Target, a DUF1811 domain-containing protein from Bacillales: MRYSDMNEIELVKETERLRREAKRKVNEGKFHEVNVLEQKYYFAKSYLMNPEDIEPGTVYHVHGEAGIFKVNFVRGVMAWGYVNNQHPEVAFPIGRLYRPDWSDKGDCNE

Starting binder, a 114-residue nanobody: QVQLQESGGGLVQAGGSLRLSCAASGSTFSGNTMGWYRQAPGKQREFVAISTILYEKEAGSVKGRFTISRDNAKNTVYLQMNSLEPEDTAVYYCNVDTSNNEYWGQGTQVTVSA

This is the structural model for those sequences.
Amino acid sequence: MRYSDMNEIELVKETERLRREAKRKVNEGKFHEVNVLEQKYYFAKSYLMNPEDIEPGTVYHVHGEAGIFKVNFVRGVMAWGYVNNQHPEVAFPIGRLYRPDWSDKGDCNE
Amino acid sequence: QVQLQESGGGLVQAGGSLRLSCAASGSTFSGNTMGWYRQAPGKQREFVAISTILYEKEAGSVKGRFTISRDNAKNTVYLQMNSLEPEDTAVYYCNVDTSNNEYWGQGTQVTVSA
Repeated sequence: MRYSDMNEIELVKETERLRREAKRKVNEGKFHEVNVLEQKYYFAKSYLMNPEDIEPGTVYHVHGEAGIFKVNFVRGVMAWGYVNNQHPEVAFPIGRLYRPDWSDKGDCNE
Repeated sequence: QVQLQESGGGLVQAGGSLRLSCAASGSTFSGNTMGWYRQAPGKQREFVAISTILYEKEAGSVKGRFTISRDNAKNTVYLQMNSLEPEDTAVYYCNVDTSNNEYWGQGTQVTVSA
């Protein structure tokens, strides 16, 4: 079953299954296998999110990537944009995006 | 090409602390799994700690004394080493494992004197 065909309950169960499997592989020392499971986890997690919550023009960090990612547009669960303002344009599942930590508590200045 | 740079090694007395850092960089790098291994003279390289996107694990011999942490935005992994013992003396290597490739740093020497 494709993630796009799953309802919220099925997706939550799948993300939890992937998390548990990844933890099991870490505990078994099978670290290479963990990478694939974590990528699937974030892809499935993307289908639990509202793509409209990702704002074009906004800068995000990406789990597992260096640099900052500026979103150009979102199509489906994929955000397209530039890492460190450098070509080529690349895409990530929106579930891998998180906000940069430059917005400190009570110290953000515009 | 991926490049790994370890730092923070040195000489410390038993009971002391050190913090190792490893920054990963490269034009096409994705470093989802980063970790620390060590090798004492005449011994095999051994696992110390690993950080994945979701999980951390330390080897049993260092659990409670060593803590791995990670800054995902910078692809940098840290090893906080507390309550150091002479048996922790080794070259410490950063390791990055992707789905396609494995990368190793040049190593940083940690020496714990009695």

The site was a mostly helical face of the target plus a neighbouring loop. The binder's CDR2 lay against the target stretch from Arg19 to Tyr42, CDR1 reached target Asn35 and Glu65, and CDR3 met target His32. Numbering is sequential along each chain and follows no antibody scheme. All structures and binding effects here were computed, not measured, and could be mistaken.

The starting design was the incumbent when S30K replaced a CDR1 serine that hydrogen-bonded to target Glu65. Predicted affinity came out about flat, and the edit was not kept. The lysine only grazed target Glu65 and Phe92, and binder Asp97 stopped packing against target His32. Placing a positive charge near a glutamate had not been enough to form a salt bridge.

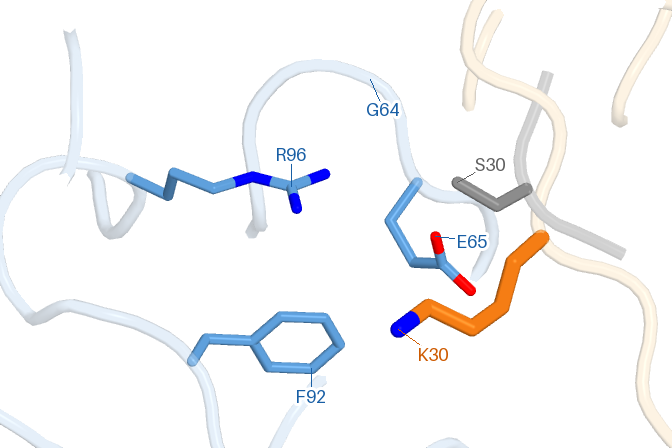
S30K beside target Glu65, Phe92 and Arg96, with the old side chain in gray, the new one in orange and target residues in blue. Throughout, dashed lines are the polar contacts of just the one model drawn; the description keeps to bonds found in a majority of the models.

L54Y changed a CDR2 leucine that rested against target Glu38 and Tyr41 and bonded to Glu38 through its backbone. It yielded a far looser predicted binder than the incumbent. The variant could not be placed on the target with confidence, so there were no reliable contacts to show what the tyrosine had disturbed.

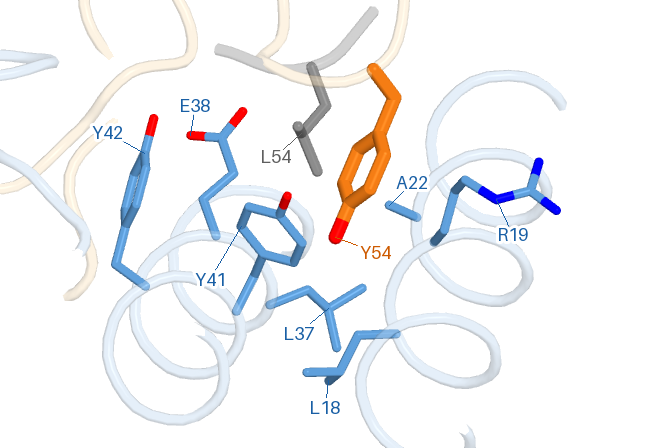
L54Y with target Arg19, Glu38, Tyr41 and Tyr42.

Next door in CDR2, Y55V replaced a tyrosine that lay along target Arg19, Ala22, Lys23 and Val26 and hydrogen-bonded to the Arg19 backbone. The prediction was a large regression from the incumbent. No dependable binding geometry emerged. A short, branched valine plausibly could neither cover that length of helix nor supply the hydrogen bond.

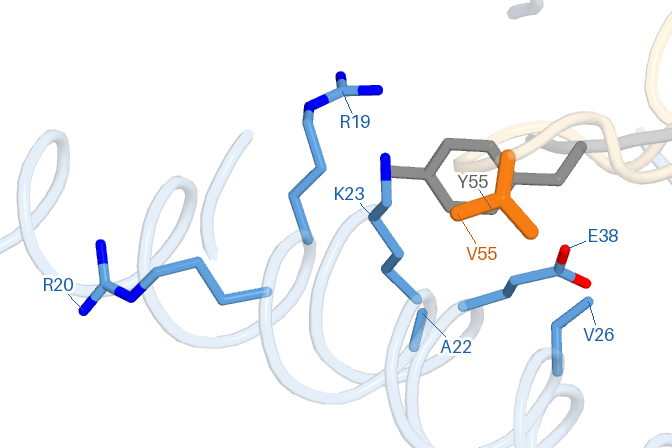
Y55V with target Arg19, Ala22, Lys23 and Val26.

I50L altered a CDR2 isoleucine that sat against target Phe31, as did the binder's framework Phe47. With this edit, predicted affinity fell steeply, and the binder's position became uncertain. Leucine and isoleucine have the same volume and differ in branching, so the contact with Phe31 may have depended on exact shape.

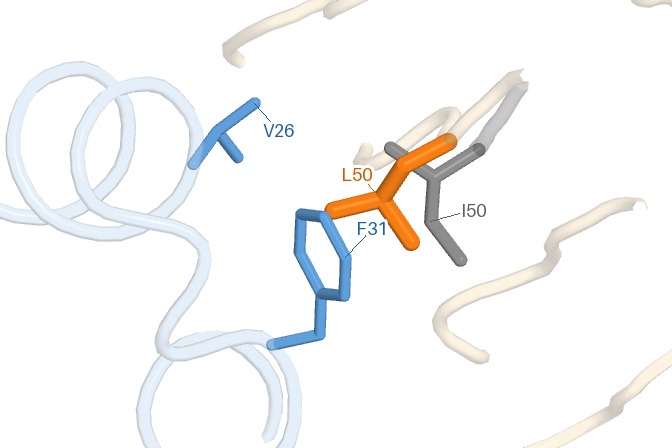
I50L laid onto the earlier design's pose, with target Val26 and Phe31.

Y55E put an acid in place of the binder tyrosine that covered the target helix from Arg19 to Val26. Binding was expected to decrease relative to the incumbent, which remained the starting design. Again there was no trustworthy pose. Although target Arg19 and Lys23 offered positive charge nearby, the glutamate and valine results together suggested that this patch preferred tyrosine's broad ring and hydroxyl.

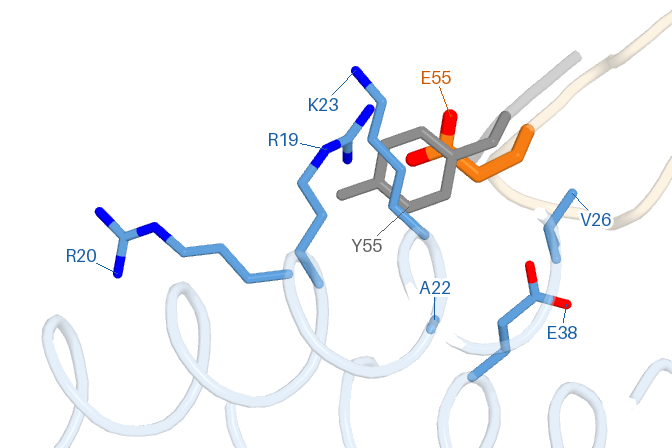
Y55E with target Arg19, Ala22, Lys23 and Val26.

I53L changed the branching of a CDR2 residue that nestled against target Glu38, Tyr42, His63 and Gly64, with a backbone hydrogen bond to Glu38. The predicted outcome was an improvement, and the variant became the incumbent. Leu53 kept those contacts except Gly64. Binder Leu54 now also reached target Tyr42, while binder Asp97 lost its packing on target His32. Moving the branch away from the backbone may have let CDR2 settle more snugly against the helix.

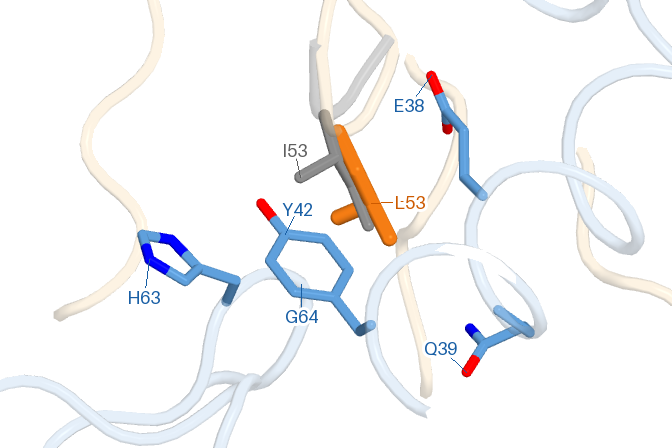
I53L with target Glu38, Tyr42, His63 and Gly64.

On that background, D97L replaced a CDR3 aspartate that by then only brushed target His32. Predicted affinity went up, and the edit was carried forward with I53L. Leu97 packed against both target Phe31 and His32. The likely gain came from exchanging an underused charge, which is costly to strip of water, for a nonpolar surface suited to aromatic rings.

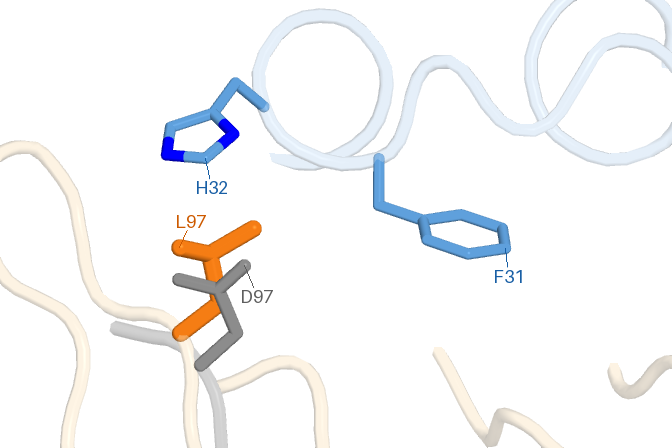
D97L with target Phe31 and His32.

T33Q lengthened a CDR1 residue that had made only glancing contact with target Asn35. It yielded a tighter predicted binder and joined I53L+D97L in the incumbent. Gln33 lay against target Phe31 and hydrogen-bonded to its backbone, probably because glutamine could span a gap that threonine could not. Binder Leu97 traded its contact with target Phe31 for one with Asn35, and framework Ala73 lost a backbone bond to target Gly67, so the gain was the net result of a rearrangement.

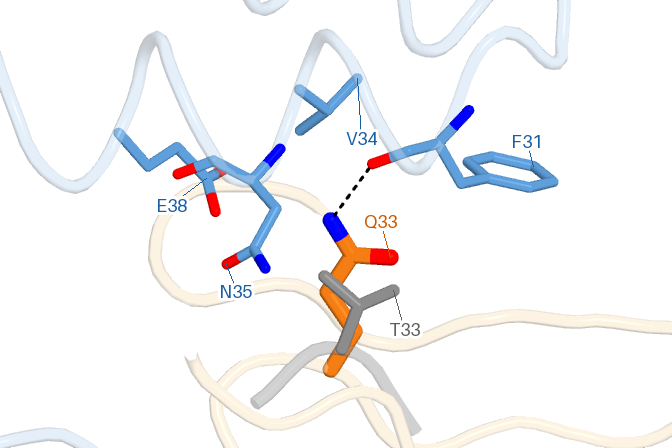
T33Q with target Phe31, Val34 and Asn35.

N32D put a charge on a CDR1 residue that, in the incumbent, hydrogen-bonded to target Asn35 and Arg96. The prediction was a regression, and the asparagine stayed. Asp32 did form a salt bridge with target Arg96 and a bond to Gln39, but it no longer bonded to Asn35. In CDR3, Thr98 lost its backbone bond to target Asn35 and Ser99 its bond to target Gln39. The salt bridge apparently did not repay the damage to this network, perhaps because an amide can both donate and accept hydrogen bonds while a carboxylate only accepts.

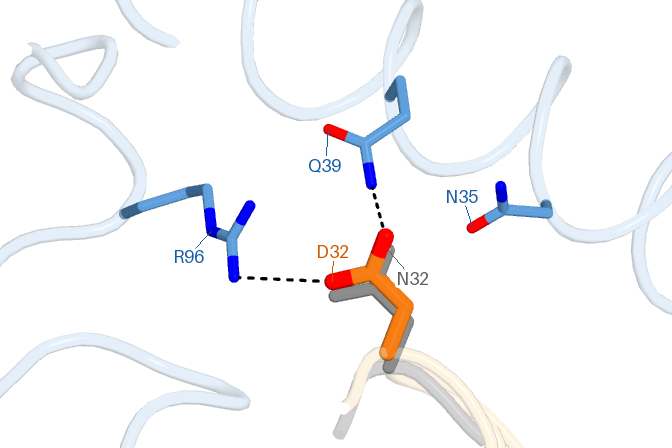
N32D with target Asn35, Gln39 and Arg96.

L54W enlarged the CDR2 leucine, which now touched target Arg19, Glu38, Tyr41 and Tyr42 and still bonded to Glu38 through its backbone. Modelled affinity held about steady, and the incumbent stood. Trp54 retained those contacts, reached target Ala22 and hydrogen-bonded to Tyr42. Gains elsewhere, including a bond from binder Glu102 to target His32, seemed to be offset by losses, including the bonds from binder Gly31 to target Gly64 and from binder Tyr55 to target Arg19. Since tryptophan fitted, bulk alone was an unlikely explanation for L54Y, although that edit had been made on a different background.

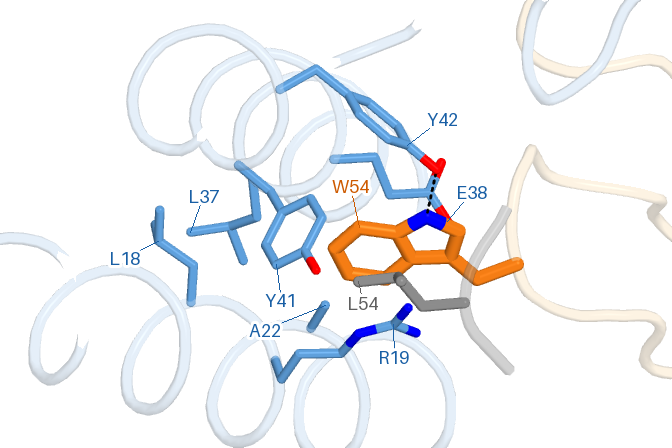
L54W with target Arg19, Ala22, Glu38, Tyr41 and Tyr42.

S30G removed the side chain of the CDR1 serine, by then hydrogen-bonded to target Glu65 and Arg96. Binding was expected to stay roughly level with the incumbent, so the serine remained. Gly30 bonded to target Glu65 through its backbone instead. Taken with S30K, this suggested that the side chain here contributed little, as often happens with hydrogen bonds that water can readily replace.

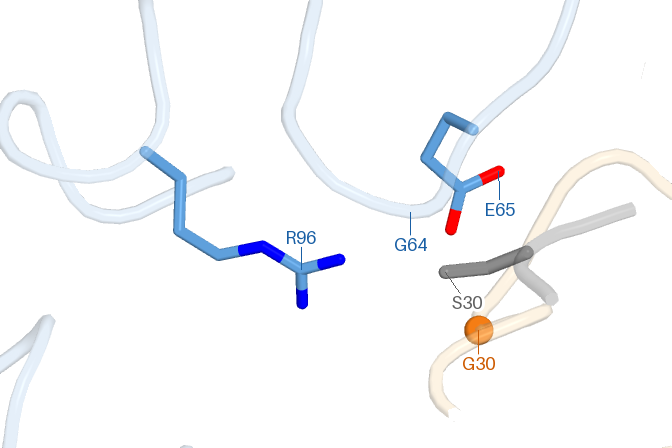
S30G with target Gly64, Glu65 and Arg96.

L53R brought a long, positive side chain to where binder Leu53 had rested on target Glu38, Tyr42 and His63. The outcome was a large loss in predicted binding. Arg53 made extensive contacts, including a bond to the backbone of target Asn35, but its charge ended up close to target Arg96. Binder Gly31, Leu97 and Ser99 also lost their contacts with target Gly64, Asn35 and Gln39, respectively. Repulsion and disturbed neighbours probably outweighed the added surface.

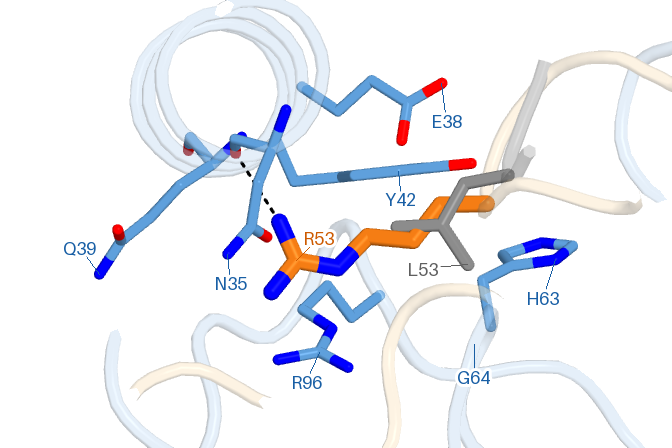
L53R with target Asn35, Glu38, Tyr42 and Arg96.

L53E placed the opposite charge at that CDR2 position, again replacing the leucine against target Glu38, Tyr42 and His63. Predicted affinity went down, and the edit was dropped. Glu53 kept the packing and added bonds to target His63 and the Gly64 backbone, but the binder shifted. Its Ser27 and Thr28 engaged the target around His61 and Gly67, while its Asn32 let go of target Asn35 and Arg96 and its Gln33 stopped packing on target Phe31. With both charges disfavored, the position appeared to suit a neutral, nonpolar side chain.

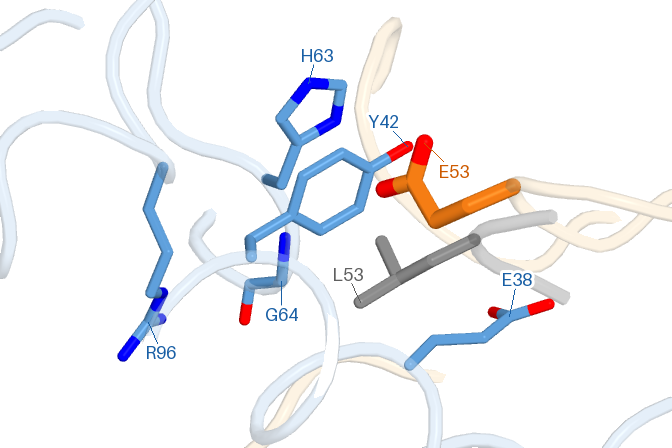
L53E with target Glu38, Tyr42, His63 and Gly64.

S99K replaced a CDR3 serine that hydrogen-bonded to target Gln39. It yielded a binder predicted to be about equivalent to the incumbent and was not adopted. Lys99 leaned on target Gln39 and bonded to target Asn35 through its own backbone. This looked like an even exchange, with no partner for the added charge.

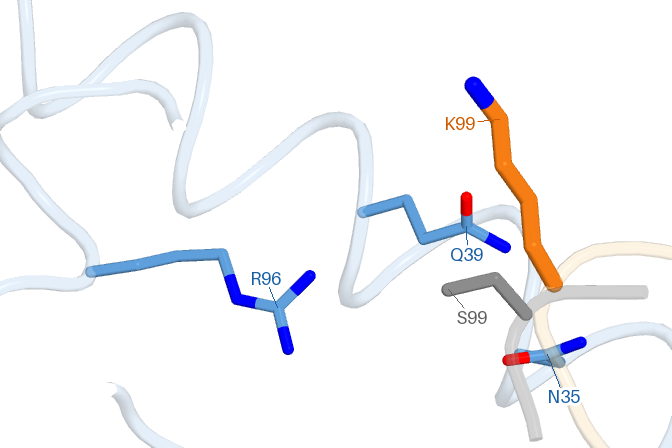
S99K with target Asn35, Gln39 and Arg96.

L54G stripped away the CDR2 side chain that sat among target Arg19, Glu38, Tyr41 and Tyr42. The prediction was a severe regression from the incumbent. Gly54 held no stable contact, not even the backbone bond to target Glu38. The binder moved, bringing its Ser27, Thr28 and Phe29 onto target Ala66 and Gly67 at the expense of its Asn32 bonds and Gln33 packing. Leucine had probably served as an anchor, and glycine's flexibility may have compounded its removal.

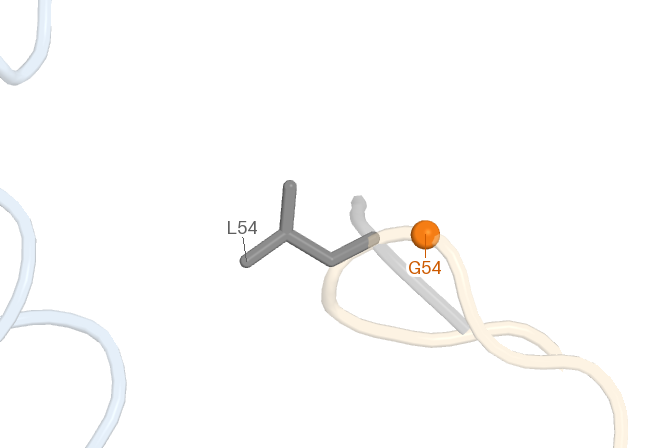
L54G with the old binder laid onto the new pose and no target residue close enough to be drawn.

L54I swapped the same leucine, with its contacts to target Arg19, Glu38, Tyr41 and Tyr42, for its isomer. Computed affinity fell sharply, leaving the incumbent in place. Ile54 kept the backbone bond and most of the packing but no longer reached target Arg19. The bonds from binder Gly31 to target Gly64 and from binder Asn32 to target Arg96 also disappeared. Reach toward Arg19, which leucine and tryptophan shared, may have mattered, though these modest changes did not fully explain so large a drop.

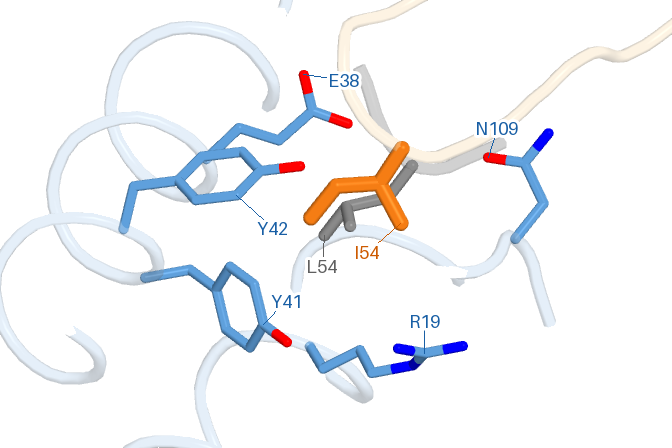
L54I with target Arg19, Glu38, Tyr41 and Tyr42.

The best design overall was T33Q+I53L+D97L, which had a confidently modelled interface and was predicted to bind far better than the start: QVQLQESGGGLVQAGGSLRLSCAASGSTFSGNQMGWYRQAPGKQREFVAISTLLYEKEAGSVKGRFTISRDNAKNTVYLQMNSLEPEDTAVYYCNVLTSNNEYWGQGTQVTVSA

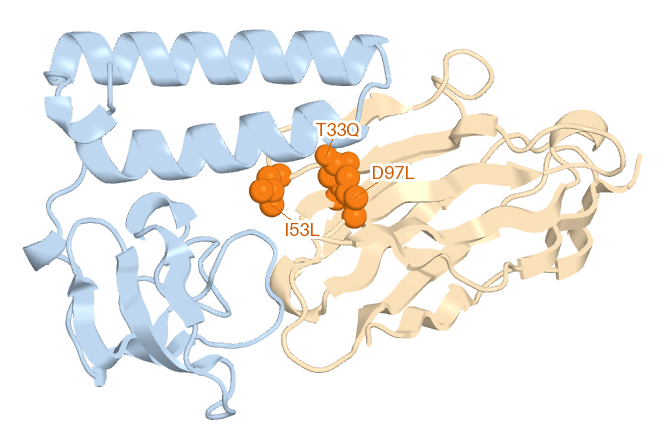
The whole final complex, with the target in pale blue, the binder in pale orange and the side chains of T33Q+I53L+D97L as orange spheres.

Against this target, the predictions favored a closely fitted, largely nonpolar CDR2. That meant binder Ile50 on target Phe31, Leu53 against target Tyr42 and His63, Leu54 among target Arg19, Tyr41 and Tyr42, and Tyr55 along target Ala22, Lys23 and Val26. Target Glu38 was held by binder Thr52 and the backbone of Leu53 and Leu54. Around this core, they favored neutral amides in CDR1, with Asn32 bonding to target Asn35 and Arg96 and Gln33 reaching the target's Phe31 backbone, plus a nonpolar Leu97 in CDR3 beside target His32. Binder positions 30 and 99 tolerated the substitutions tried, as position 54 tolerated tryptophan, but without benefit.

The predictions argued against either charge at binder position 53, aspartate at 32, valine or glutamate at 55, and glycine or tyrosine at 54. They also argued against treating leucine and isoleucine as interchangeable, since the preferred fit was isoleucine at position 50 and leucine at 53 and 54.